The target was photosystem II extrinsic protein V from Synechococcus sp.

Target sequence (residues named without a prefix): AELTAETRTVKLNPQGDNVTLSLKQVAEGKQLFAYACGQCHVGGITKTDPNVGLDPEALALATPPRDSVESLVDYLHNPTTYDGEREISELHPSTKSTDIFPKMRNLTEDDLVAISGHILLQPKIVGTKWGGGKIYY

Starting antibody Fv (heavy chain H: and light chain L:, each numbered sequentially): VH: EVQLVQSGAEVKKPGSSVKVSCKASGGSMRASATSWVRQAPGQGLEWMGVISLFYRTTNYAQKFQGRVTITADESTSTAYMELSSLRSEDTAVYYCARSQAFGPDFEYWGQGTLVTVSS VL: NFMLTQPHSVSESPGKTVTISCTRSSGSIGRNDVQWYQQRPGSAPTTVIYEDTLRPSGVPDRFSGSIDSSSNSASLTISGLKTEDEADYYCQSSGSGISNIVFGGGTKLTVL

Every structure and effect described here was computed rather than measured.

Step 1 made the mutation L:L54E in CDR-L2, where the leucine grazed R8. With it in place, the binder was predicted to bind worse than the start, which remained the current lead. The glutamate found no lasting partner, and H:A101 lost contact with L12. A nearby arginine was apparently not enough to secure a salt bridge.

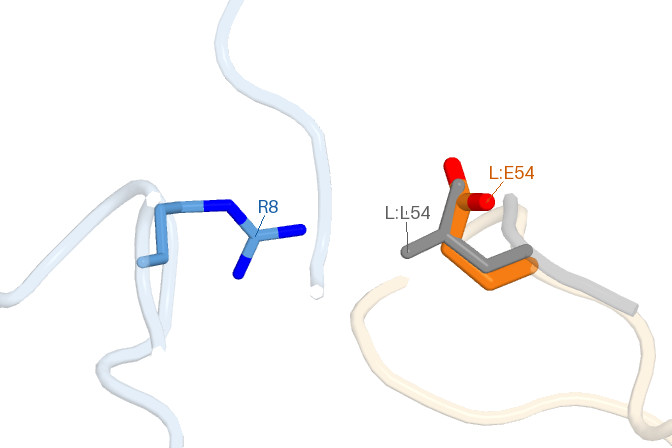
L:L54E beside R8, with the old side chain gray, the new one orange and target residues blue. Dashes in these pictures mark polar contacts in a single prediction; the discussion ignores those that don't recur across predictions.

Step 2 combined H:F102V, L:G30W and L:R31V. The CDR-H3 phenylalanine had rested against L12, V19, V69 and V113, while in CDR-L1 the glycine backbone hydrogen-bonded to K24 and the arginine brushed it. With these applied, predicted binding was greatly reduced, and no reliable pose emerged. Valine may be too small for that hydrophobic patch, but no single mutation could be blamed.

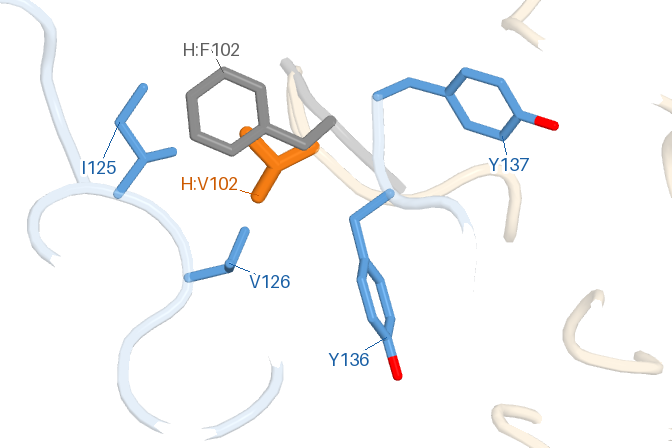
H:F102V, with the old binder laid onto the new pose and target I125, V126, Y136 and Y137 drawn.

Step 3 tried H:S28Y in CDR-H1, where the serine hydrogen-bonded to D17. Computed binding came out far weaker than for the current lead. The binder could not be placed with confidence, perhaps because a bulky ring did not fit where a small hydroxyl had served.

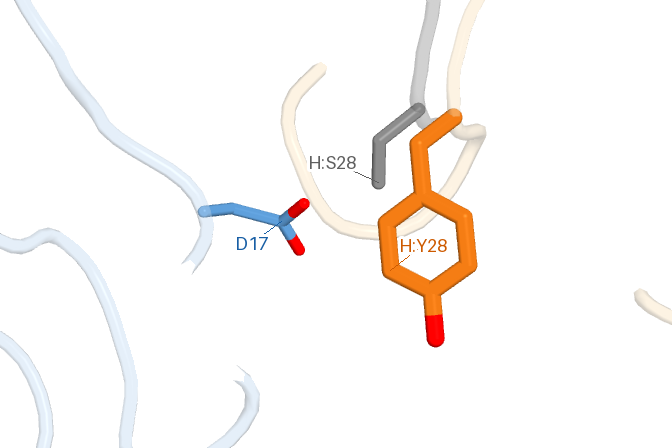
H:S28Y beside D17.

Step 4 introduced L:D33E, lengthening a CDR-L1 aspartate that formed a salt bridge with K24. Grafting it onto the current lead left the modelled grip about unchanged, and it was not kept. The glutamate lay against K24 and hydrogen-bonded to S22 instead, suggesting that the bridge was replaceable.

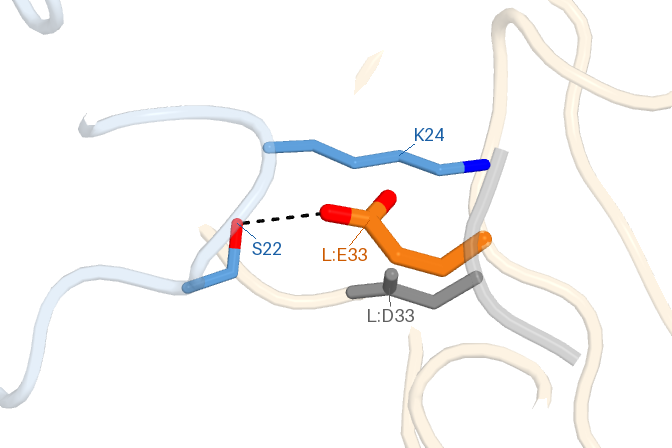
L:D33E with S22 and K24.

Step 5 combined H:G103Q in CDR-H3, L:R31K in CDR-L1 and L:G95E in CDR-L3. Neither glycine had a stable target contact, and the arginine only skimmed K24. With all three in place, the binder was predicted to bind better and became the current lead. H:Q103 hydrogen-bonded to Q25 and the T20 backbone, L:K31 still skimmed K24, and L:E95 had no steady partner. The new amide bonds offered a likely reason, though this step did not isolate them.

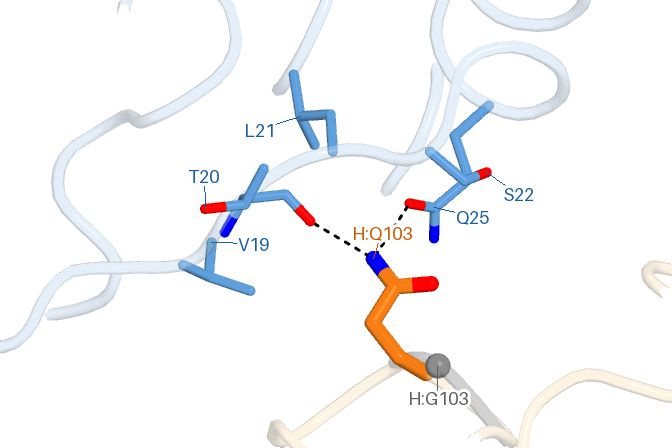
H:G103Q with V19, T20, L21, S22 and Q25.

Step 6 made H:F54M in CDR-H2, where the ring leaned on L12 and E70. With it applied, predicted binding was roughly maintained, and the current lead stayed. Methionine reached both residues, so a flexible hydrophobic chain could apparently stand in for the ring.

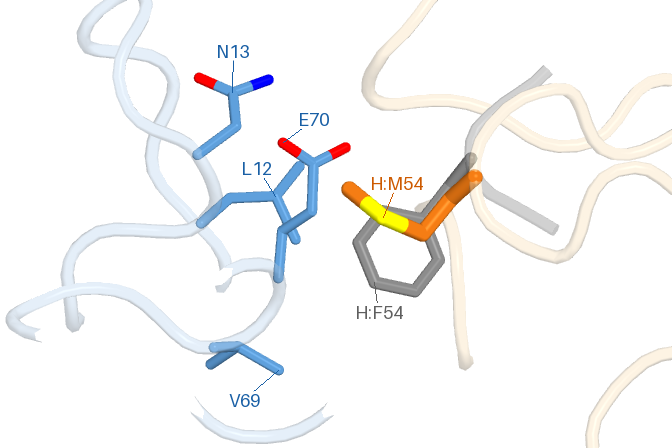
H:F54M with L12, N13, V69 and E70.

Step 7 altered CDR-H3 with H:Q100E, H:A101V and H:Q103G. Both glutamines had bonded to the T20 backbone; H:Q100 also touched V19, H:Q103 bonded to Q25, and H:A101 touched L12. Computed binding came out far weaker than for the current lead. H:E100 bonded to T20 but left V19, H:V101 met L12 and V19, and H:G103 lost contact. A charge beside a hydrophobic patch may have been costly, although the mutations were not separated here.

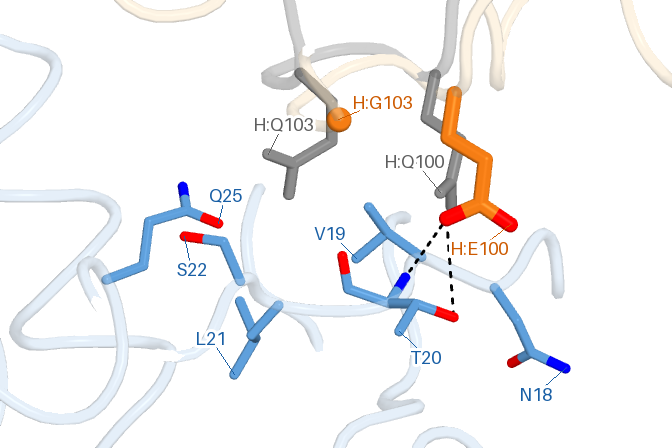
H:Q100E and H:Q103G with N18 through S22 and Q25.

Step 8 tried L:S96H in CDR-L3, where the serine hydrogen-bonded to D110. Adding it left the predicted grip much the same, and it was set aside. Histidine only brushed D110, which suggested that the serine's bond contributed little.

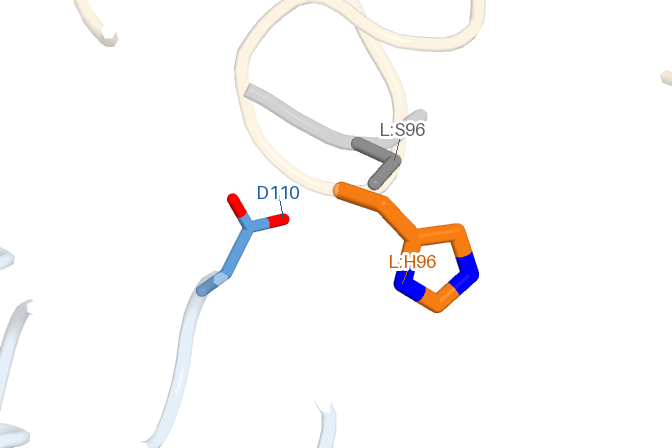
L:S96H beside D110.

Step 9 made H:Q103G alone, removing the amide that bonded to T20 and Q25. With glycine in place, the binder was predicted to bind about the same, and the current lead kept its glutamine. Glycine made no lasting contact, yet that loss was tolerated. The drop in step 7 therefore probably involved H:Q100E, H:A101V or the combination of changes.

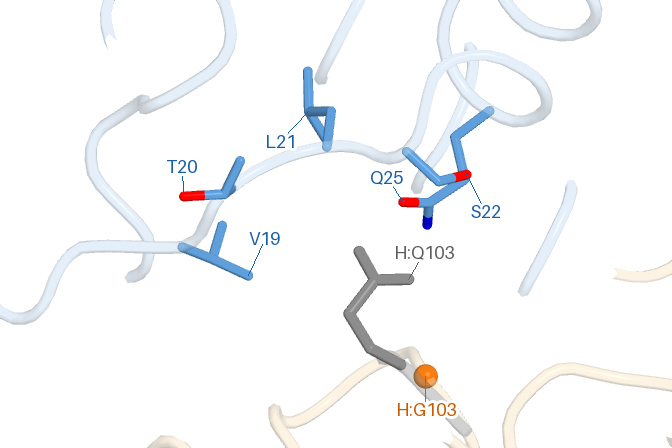
H:Q103G with V19 through S22 and Q25.

Step 10 introduced L:G97N in CDR-L3, where the glycine backbone bonded to D110. Predicted binding was slightly enhanced, and this design became the current lead. Asparagine kept the backbone bond and added packing and a side-chain hydrogen bond to D110. H:Y55 and L:S96 lost their own bonds to D110, a trade that may explain the modest gain.

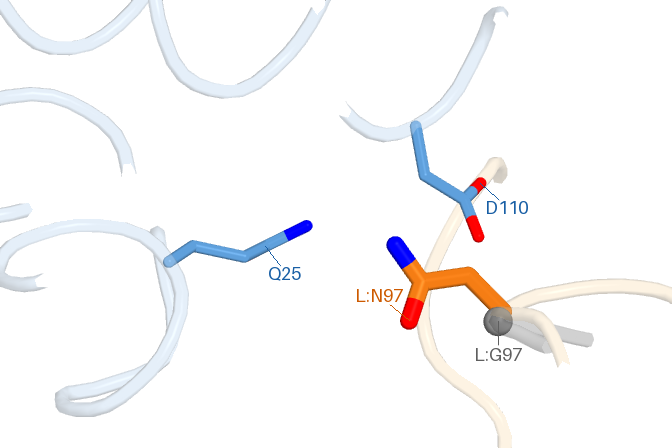
L:G97N with Q25 and D110.

Step 11 repeated H:Q103G on this new background, where the glutamine still bonded to T20 and Q25. Computed binding came out weaker than for the current lead. Glycine again had no stable contact, and L:E51 lost a bond to the L23 backbone. The glutamine's value thus seemed to depend on the rest of the interface.

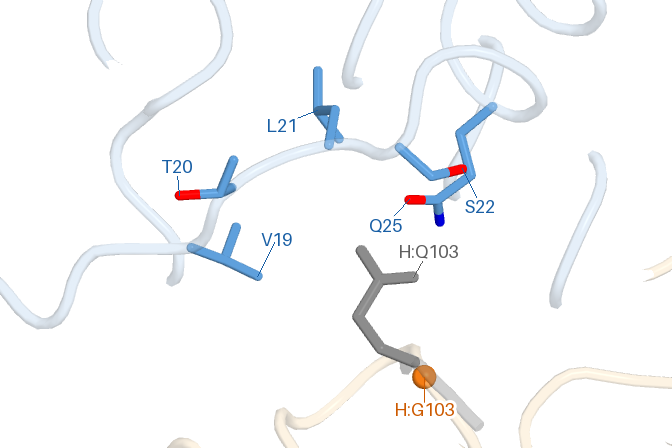
H:Q103G near V19, T20, L21, S22 and Q25.

Step 12 made the reversion L:E95G, removing a glutamate with no steady target contact. Grafting it onto the current lead loosened the modelled grip. Glycine made no contact either, but L:N97 lost its side-chain bond to D110. The glutamate may have helped indirectly, by holding CDR-L3 in shape better than a flexible glycine could.

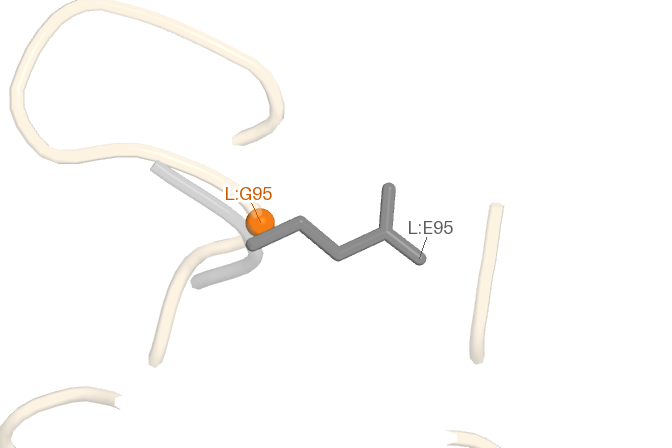
L:E95G, with no target residue close enough to be drawn.

Step 13 tried L:N97W, replacing the asparagine that bonded to and rested on D110. With tryptophan in place, the binder was predicted to bind worse. The ring spread over K24, Q25 and D110 and the backbone bond survived, but the side-chain bond disappeared, as did the contacts of H:R30 with Q15 and D17. Broader packing was apparently a poor substitute for an amide on this polar surface.

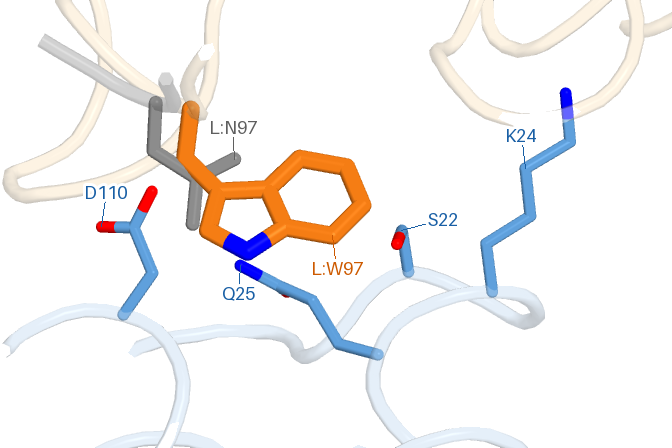
L:N97W with S22, K24, Q25 and D110.

Step 14 made H:Q100T, where the glutamine lay on V19 and bonded to the T20 backbone. With it applied, predicted binding was reduced. Threonine held neither contact, and H:Q103 also lost its bond to T20. The branched side chain was probably too short to reach the target's strand.

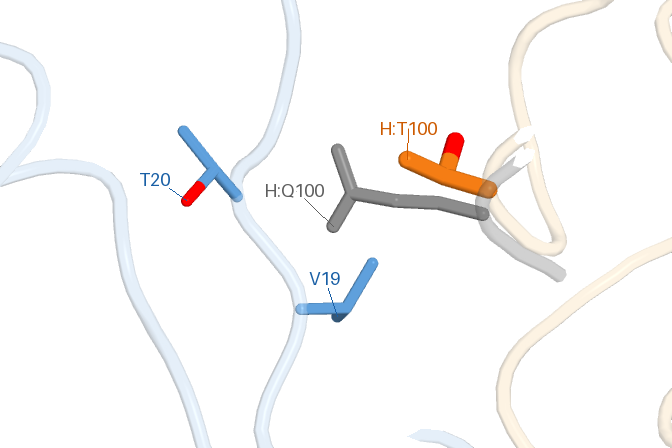
H:Q100T with V19 and T20.

Step 15 introduced H:Q103N, shortening the side chain that bonded to T20 and Q25. Computed binding came out about equal to that of the current lead, which was retained. Asparagine only grazed T20, S22 and Q25, so the glutamine's hydrogen bonds seemed dispensable. In this background, having a side chain at all may have mattered more.

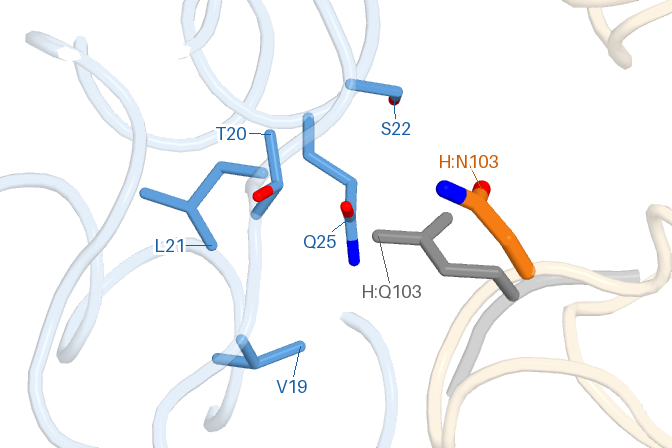
H:Q103N with V19 through S22 and Q25.

Step 16 tried H:Q100M at the glutamine that contacted V19 and the T20 backbone. Putting it into the current lead weakened the predicted grip. Methionine made no stable contact, and H:Q103 lost its bond to Q25. Length alone was evidently insufficient, and the position probably needed a polar tip as well.

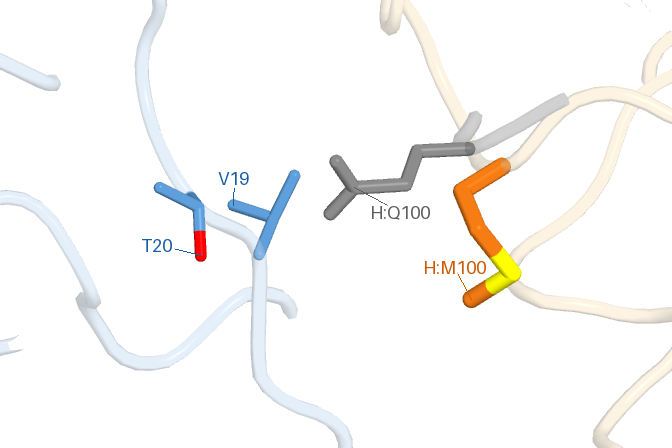
H:Q100M with V19 and T20.

Step 17 made L:D33T, replacing the aspartate that formed a salt bridge with K24. With threonine in place, the binder was predicted to bind better and became the current lead. Threonine nestled against K24, while H:F54 gained contact with V113, H:F102 reached L21, and H:Y55 recovered its bond to D110. Because L:D52 also paired with K24, the acid may have been redundant, and a small neutral residue may have let the interface settle.

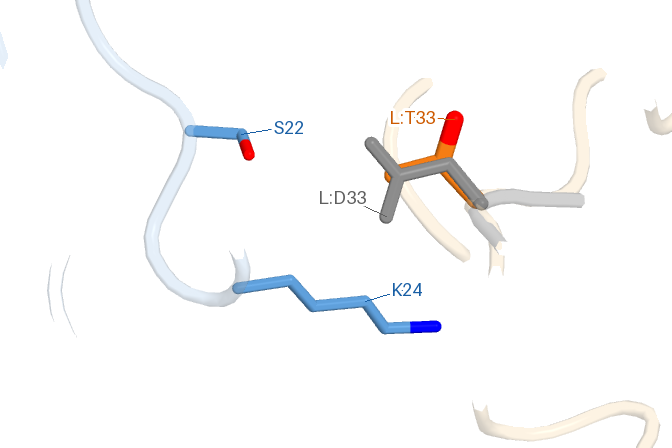
L:D33T with S22 and K24.

Step 18 introduced H:R30N in CDR-H1, where the arginine lightly touched N13 and Q15. Predicted binding was about maintained, and the mutation was not carried forward. Asparagine merely skimmed L12, N13 and D17, consistent with a tolerant position at the rim.

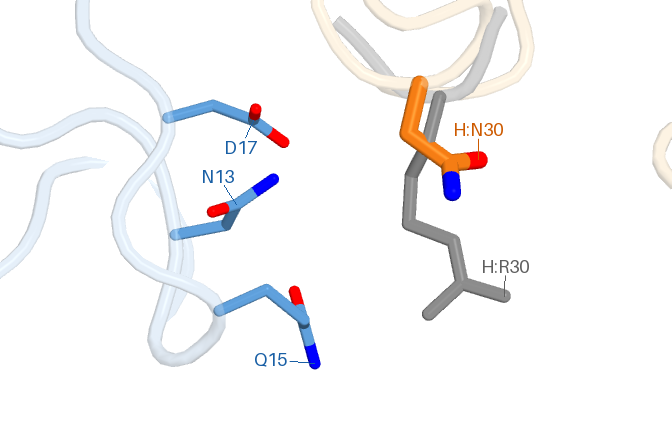
H:R30N with N13, Q15 and D17.

The best design came from step 17 and carried H:G103Q, L:R31K, L:D33T, L:G95E and L:G97N. Its interface was confidently modelled, and it was predicted to bind far better than the start.

Final sequence: VH: EVQLVQSGAEVKKPGSSVKVSCKASGGSMRASATSWVRQAPGQGLEWMGVISLFYRTTNYAQKFQGRVTITADESTSTAYMELSSLRSEDTAVYYCARSQAFQPDFEYWGQGTLVTVSS VL: NFMLTQPHSVSESPGKTVTISCTRSSGSIGKNTVQWYQQRPGSAPTTVIYEDTLRPSGVPDRFSGSIDSSSNSASLTISGLKTEDEADYYCQSSESNISNIVFGGGTKLTVL

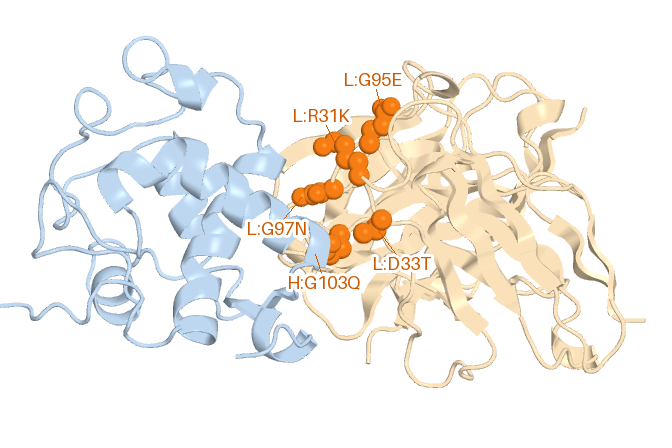
The final complex, with the target pale blue, the binder pale orange and side chains that differ from the start as orange spheres.

Overall, the predictions favored large hydrophobic side chains at H:F102 and H:F54 over the patch around L12, V69 and V113, with H:Y55 alongside. Methionine could replace H:F54, while the importance of H:F102 was inferred mainly from its contacts. Around this core, they favored a small hydroxyl at H:S28 for D17, a long neutral amide at H:Q100 for V19 and T20, an amide of either length at H:Q103, and a compact amide at L:N97 for D110. K24 was best served by neutral L:T33 together with acidic L:D52, and L:E95 appeared to help without a steady target contact.

The predictions disfavored bulky aromatics in place of H:S28 or L:N97, threonine or methionine for H:Q100, and glutamate for L:L54. Once L:N97 was present, they also disfavored returning H:Q103 or L:E95 to glycine.